# Substitutions in a nanobody directed at a Vulcanisaeta MIP18 family-like protein

A helical surface that mixes lysine and arginine with isoleucine and alanine presents a binder with two chemical tasks. It must cover nonpolar groups while leaving the neighbouring charges either paired or exposed to water. Such a site, on a MIP18 family-like domain-containing protein from an unclassified Vulcanisaeta, was the target of the 126-residue nanobody examined here.

Target sequence: MIHENAKGDTNDEINFITNISNNDIIKKLIAIFRAINDPEIPINIYDLGLIYEVSLINNELRIKMTLTAVGCPYWNQIFDEMKKNIINALGNILNINNINIELIIDPPWTPIRMTKYGREMYKTLYGFDPAEQWLKERNEFEEEQEEI

Starting nanobody: QVQLVESGGGLVQAGGSLRLSCAASGRTSDLLYMGWFRQAPGKEREIVGAIVTVVGKTYYADSVRGRVTISRDYAQNTVYLQMNSLKPEDTAVYYCAASDDDPRGGFNRPENADYWGQGTQVTVSS

All structures and reported effects came from computational prediction, and none was measured. Residues are numbered sequentially along each chain, not by an antibody scheme. Each trial was compared with the parent sequence, meaning the best design up to that point.

In the starting model, the binder's CDR1 placed Leu32 against target Lys27 and Lys28, and Asp30 near the similarly charged target Asp24. In CDR2, Val54 met target Lys28, Val55 met target Ile32 and Asn85, and Lys57 hydrogen-bonded to the backbone of target Ala35. In CDR3, Asp101, Asp102 and Asp114 formed salt bridges with target Lys27, Arg34 and Lys7, respectively.

## Trial 1: N112D

Under N112D, interaction with the target was predicted to be favoured. In CDR3, Asn112 had only grazed target Lys7, and the aspartate made no persistent contact with the target. Lys7 also lost its packing with binder Asp101 and its salt bridge to binder Asp114. These contacts did not explain the gain, although added negative charge may have suited the basic site at longer range. N112D was carried forward.

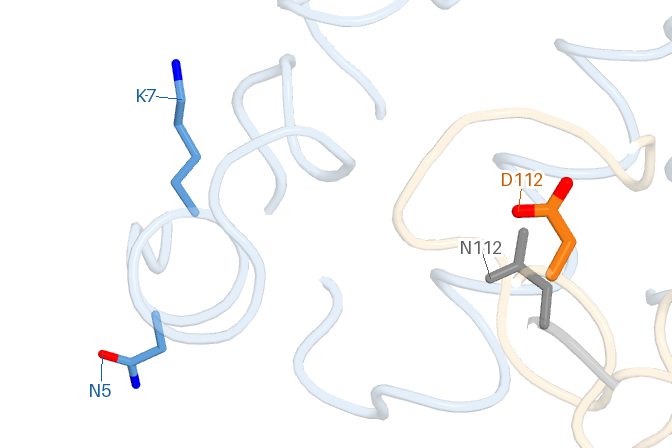
N112D with target Asn5 and Lys7, showing the old side chain in gray, the new one in orange and target residues in blue. Here and below, any dashes link polar atoms that lie close in one sampled model; some don't hold up in repeat predictions, and the text doesn't count them.

## Trial 2: D101Q

In the model, D101Q appeared to leave the nanobody worse at binding the target. Asp101 of CDR3 had formed a salt bridge with target Lys27, whereas the neutral glutamine made only marginal contact with that lysine. The loss of charge pairing was the likely cause, and Asp101 was retained.

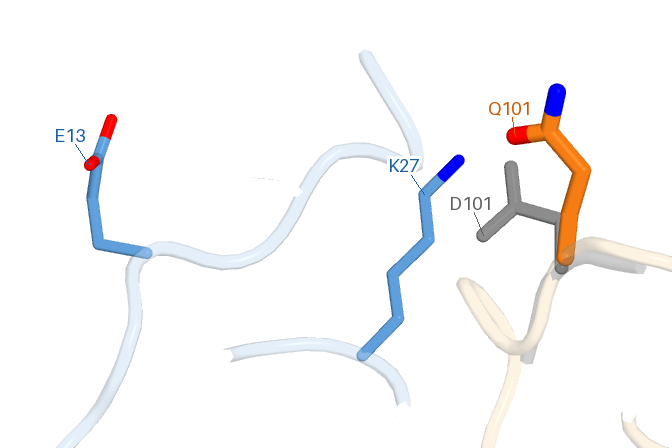
D101Q with target Glu13 and Lys27.

## Trial 3: V54Y

The V54Y variant was predicted to lose a great deal of affinity. In the parent sequence, Val54 of CDR2 rested against target Lys28 and Ile32. With tyrosine there, the binder could not be placed reliably, so no new contacts could be assigned. The aromatic ring was plausibly too large for a space that accommodated valine. The substitution was discarded.

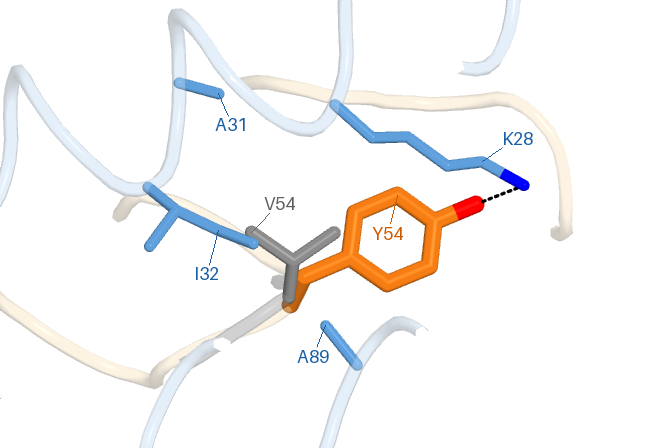
V54Y with target Lys28, Ala31, Ile32 and Ala89.

## Trial 4: D102T

Given D102T, binding was expected to improve. Asp102 of CDR3 had engaged target Arg34 through a salt bridge, packing and a backbone hydrogen bond. Threonine instead lay against target Lys27 and Ile30, and the binder shifted on the target. Binder Val52 gained contact with target Ala31, while binder Pro103 and Arg104 gained backbone hydrogen bonds to Arg34.

The small, branched threonine probably suited the nonpolar surface offered by the isoleucine and the lysine's carbon chain. Giving up a salt bridge may have been affordable because the loop still held Arg34 in another way. D102T was carried forward.

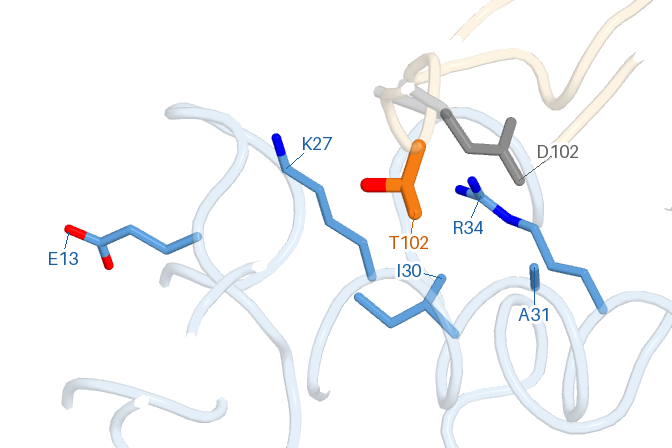
D102T with target Lys27, Ile30, Ala31 and Arg34.

## Trial 5: D100E

With D100E, predicted binding deteriorated relative to the parent sequence. Both acids at this CDR3 position merely brushed target Lys27, but the binder's orientation changed. Binder Thr102 gained a backbone hydrogen bond to target Arg34 while losing its packing against target Lys27 and Ile30, and binder Val52 lost its packing against target Ala31. The extra methylene group therefore seemed to act indirectly, by disturbing contacts elsewhere. Asp100 was retained.

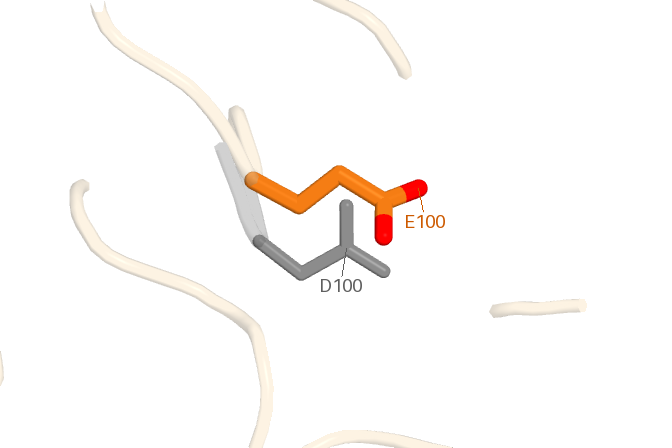
D100E, with no target residue near enough to be drawn.

## Trial 6: R104A, F107L and N108S

The computed binding outcome for R104A, F107L and N108S together, against the parent sequence, was a gain. All three lay in CDR3. Arg104 had made a backbone hydrogen bond to target Arg34 but had also brought its positive charge near target Lys116. Alanine instead sat against target Tyr117, which lost its hydrogen bonds with binder Asn108 and the backbone of binder Gly105. Ser108 had no lasting target contact, nor did either residue at position 107.

Relief of charge repulsion and the new packing may have outweighed the lost hydrogen bonds, but no single substitution could be credited. All three were carried forward.

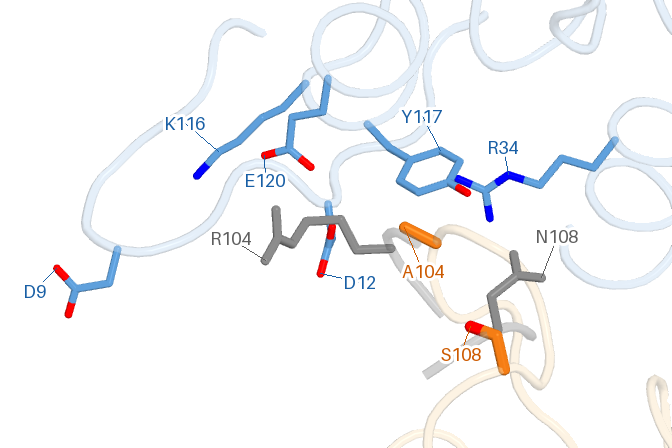
R104A and N108S with target residues including Arg34, Lys116, Tyr117 and Glu120.

## Trial 7: L32Q

Under L32Q, the modelled interaction was strongly disfavoured. Leucine and glutamine at this CDR1 position both lay against target Lys27 and Lys28, so the contacts alone did not account for the loss. One interpretation was that this position met the hydrocarbon portions of the lysines, which a leucine would match better than a polar amide. Leu32 was retained.

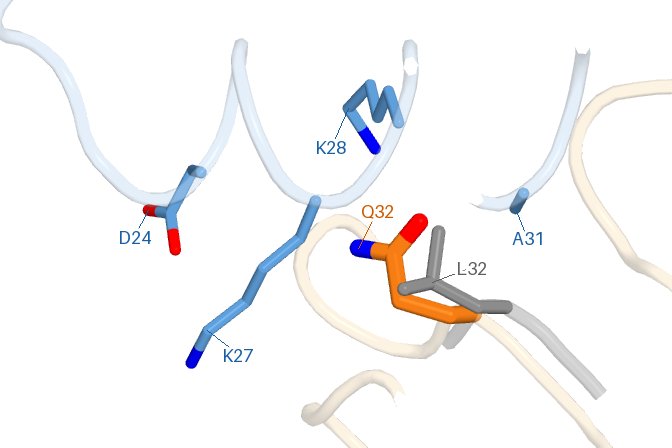
L32Q with target Asp24, Lys27, Lys28 and Ala31.

## Trial 8: S29G, P103R and G105L

In the model, S29G, P103R and G105L appeared to leave the nanobody far worse at binding. Position 29 in CDR1 stayed in glancing contact with target Lys28. In CDR3, Arg103 lay against target Tyr117 and lacked the backbone hydrogen bond that proline had made to target Arg34. Leu105 contacted both Arg34 and Tyr117, where glycine had only skimmed the tyrosine.

Elsewhere, the salt bridge from binder Asp101 to target Lys27 disappeared, as did the packing of binder Val54 with target Ala89 and of binder Ala104 with Tyr117. The larger side chains may have displaced more useful contacts, although individual effects were not separable. The set was discarded.

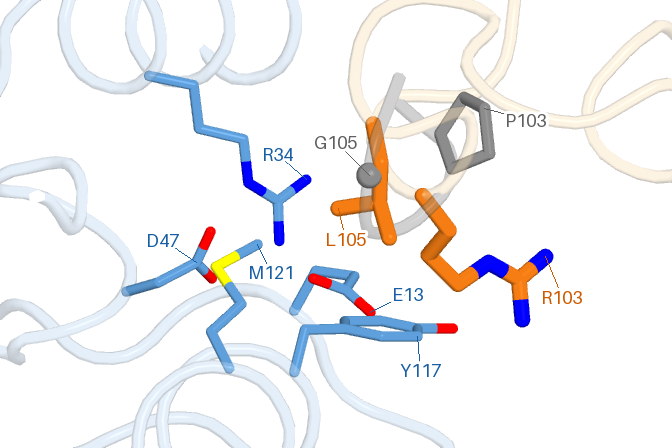
P103R and G105L with target residues including Arg34, Tyr117 and Met121.

## Trial 9: T102G

The T102G variant showed a large loss of predicted affinity. Glycine kept the backbone hydrogen bond to target Arg34 but had no side chain to cover target Lys27 and Ile30, which binder Pro103 contacted instead. Binder Val54 and Ala104 lost their packing with target Ala89 and Tyr117, respectively. This suggested that threonine both filled a local space and helped to restrain the loop. Thr102 was retained.

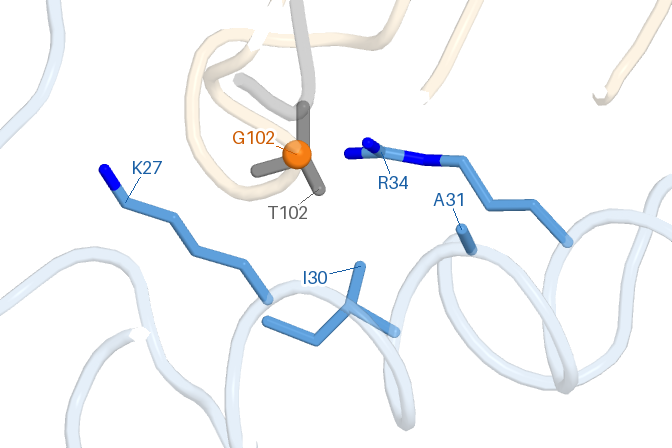
T102G with target Lys27, Ile30, Ala31 and Arg34.

## Trial 10: T102D, A104P and D112E

Given T102D, A104P and D112E, binding was expected to be greatly diminished. Asp102 regained its salt bridge with target Arg34 and kept the backbone hydrogen bond, but contacted target Ala31 in place of Lys27 and Ile30. Binder Pro103 lost its own backbone hydrogen bond to Arg34. Pro104 still met target Tyr117, and position 112 remained without a stable partner. The result agreed with the earlier preference for threonine over aspartate, although the other two CDR3 substitutions could also have contributed. None was kept.

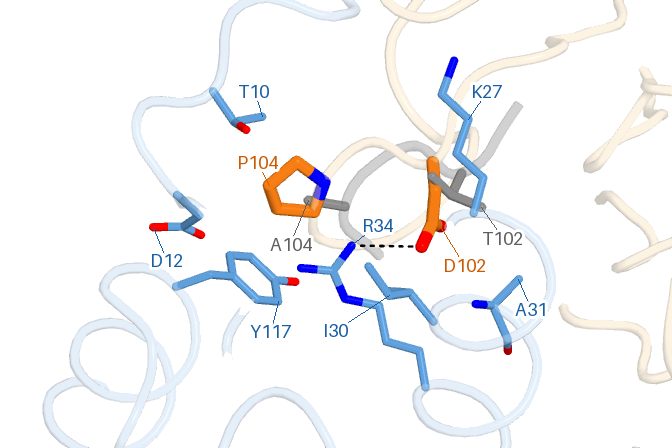
T102D and A104P with target residues including Lys27, Ile30, Ala31, Arg34 and Tyr117.

## Trial 11: A104Y

With A104Y, predicted binding deteriorated sharply relative to the parent sequence. Both side chains contacted target Tyr117, so no lost partner explained the difference. The much larger ring may have been difficult to accommodate between CDR3 and the target. Ala104 was retained.

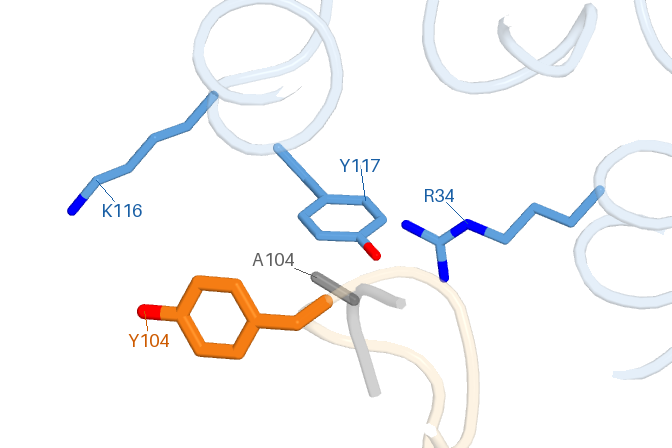
A104Y with target Arg34, Lys116 and Tyr117.

## Trial 12: K57L

The computed binding outcome for K57L was a loss. Lys57 of CDR2 had both rested against target Ala35 and hydrogen-bonded to its backbone. Leucine, whose side chain cannot donate a hydrogen bond, preserved only the packing. The polar interaction therefore appeared to be useful, and Lys57 was retained.

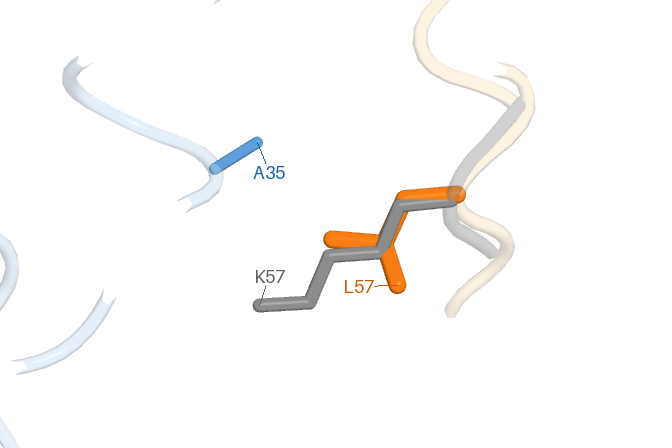
K57L with target Ala35.

## Trial 13: T102G, A104M and P110S

Under T102G, A104M and P110S, interaction was predicted to be heavily disfavoured. In the parent's CDR3, Thr102 had contacted target Lys27, Ile30 and Arg34, Ala104 had met target Tyr117, and Pro110 had made no sustained contact. The variant's position on the target was too uncertain for its contacts to be read. T102G had been very damaging alone and may have sufficed here, leaving the effects of the other two unresolved. The set was discarded.

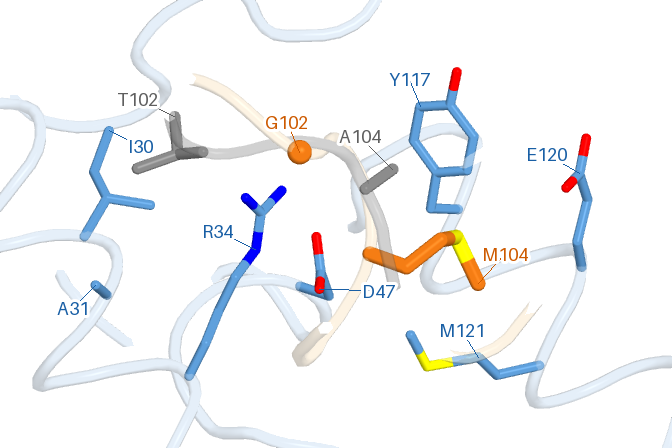
T102G and A104M with target residues including Ile30, Ala31, Arg34 and Tyr117.

## Trial 14: T102K

In the model, T102K appeared to make the nanobody a much poorer binder. Lysine reproduced threonine's packing against target Lys27 and Ile30 and its backbone hydrogen bond to target Arg34, so the contacts gave no direct explanation. A long, flexible, positively charged side chain was plausibly ill suited to a position flanked by basic target residues. Thr102 was retained.

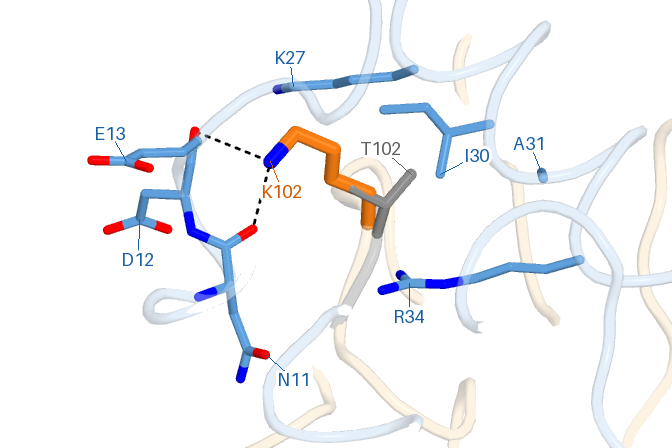
T102K with target residues including Glu13, Lys27, Ile30 and Arg34.

## Trial 15: V52F, V55H and P103Q

The variant carrying V52F, V55H and P103Q was predicted to suffer a large drop in affinity. In the parent's CDR2, Val52 had lightly contacted target Ala31, and Val55 had lain against target Ile32 and Asn85. Pro103 of CDR3 had made a backbone hydrogen bond to target Arg34. No dependable binding arrangement emerged for the variant. Crowding by the two rings and loss of proline's rigidity were both possible causes, and the trial did not distinguish them. The set was discarded.

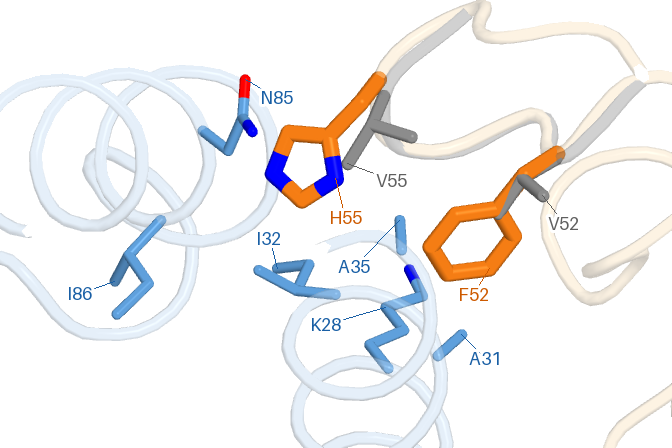
V55H and V52F, with the variant superimposed on the parent's pose, beside target Lys28, Ala31, Ile32, Ala35, Asn85 and Ile86.

## The design with D102T, R104A, F107L, N108S and N112D

The best design was the one obtained in trial 6. Its five substitutions all lay in CDR3, its interface was modelled with confidence, and its predicted binding was far better than that of the starting nanobody.

Final sequence: QVQLVESGGGLVQAGGSLRLSCAASGRTSDLLYMGWFRQAPGKEREIVGAIVTVVGKTYYADSVRGRVTISRDYAQNTVYLQMNSLKPEDTAVYYCAASDDTPAGGLSRPEDADYWGQGTQVTVSS

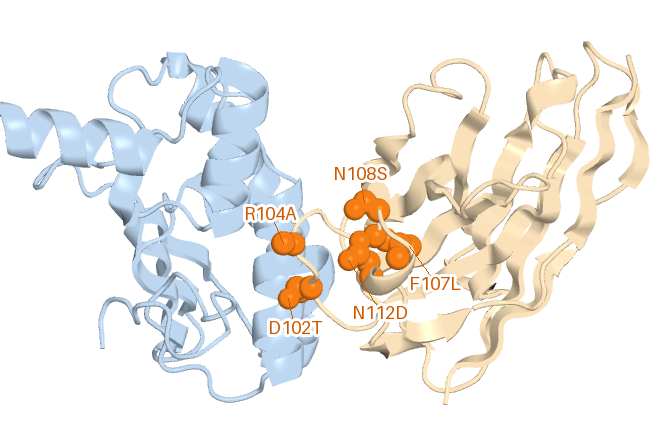
The final complex, with the target in pale blue, the binder in pale orange and the side chains that differ from the start as orange spheres.

## What the predictions favoured

In CDR1 and CDR2, the predictions favoured aliphatic side chains against the target's helices: binder Leu32 on target Lys27 and Lys28, and a compact Val54 on target Lys28, Ile32 and Ala89. Binder Val55 extended this surface to target Ile32 and Asn85, although it was never varied alone. They also favoured an acid at binder position 101 to pair with target Lys27, and a hydrogen-bond donor at position 57 for the backbone of target Ala35.

Further along CDR3, the preferred arrangement was a small, neutral, branched residue at position 102 against target Lys27 and Ile30, backbone hydrogen bonds from Thr102 and Pro103 to target Arg34, and a small residue at 104 beside target Tyr117. Aspartate was preferred to glutamate at 100 and to asparagine at 112, despite little direct contact.

The predictions argued against tyrosine at binder positions 54 and 104, a polar amide at 32, and glycine, aspartate or lysine at 102. Overall, they favoured closely fitting side chains of modest size, with charge pairing used where it did not cost nonpolar packing.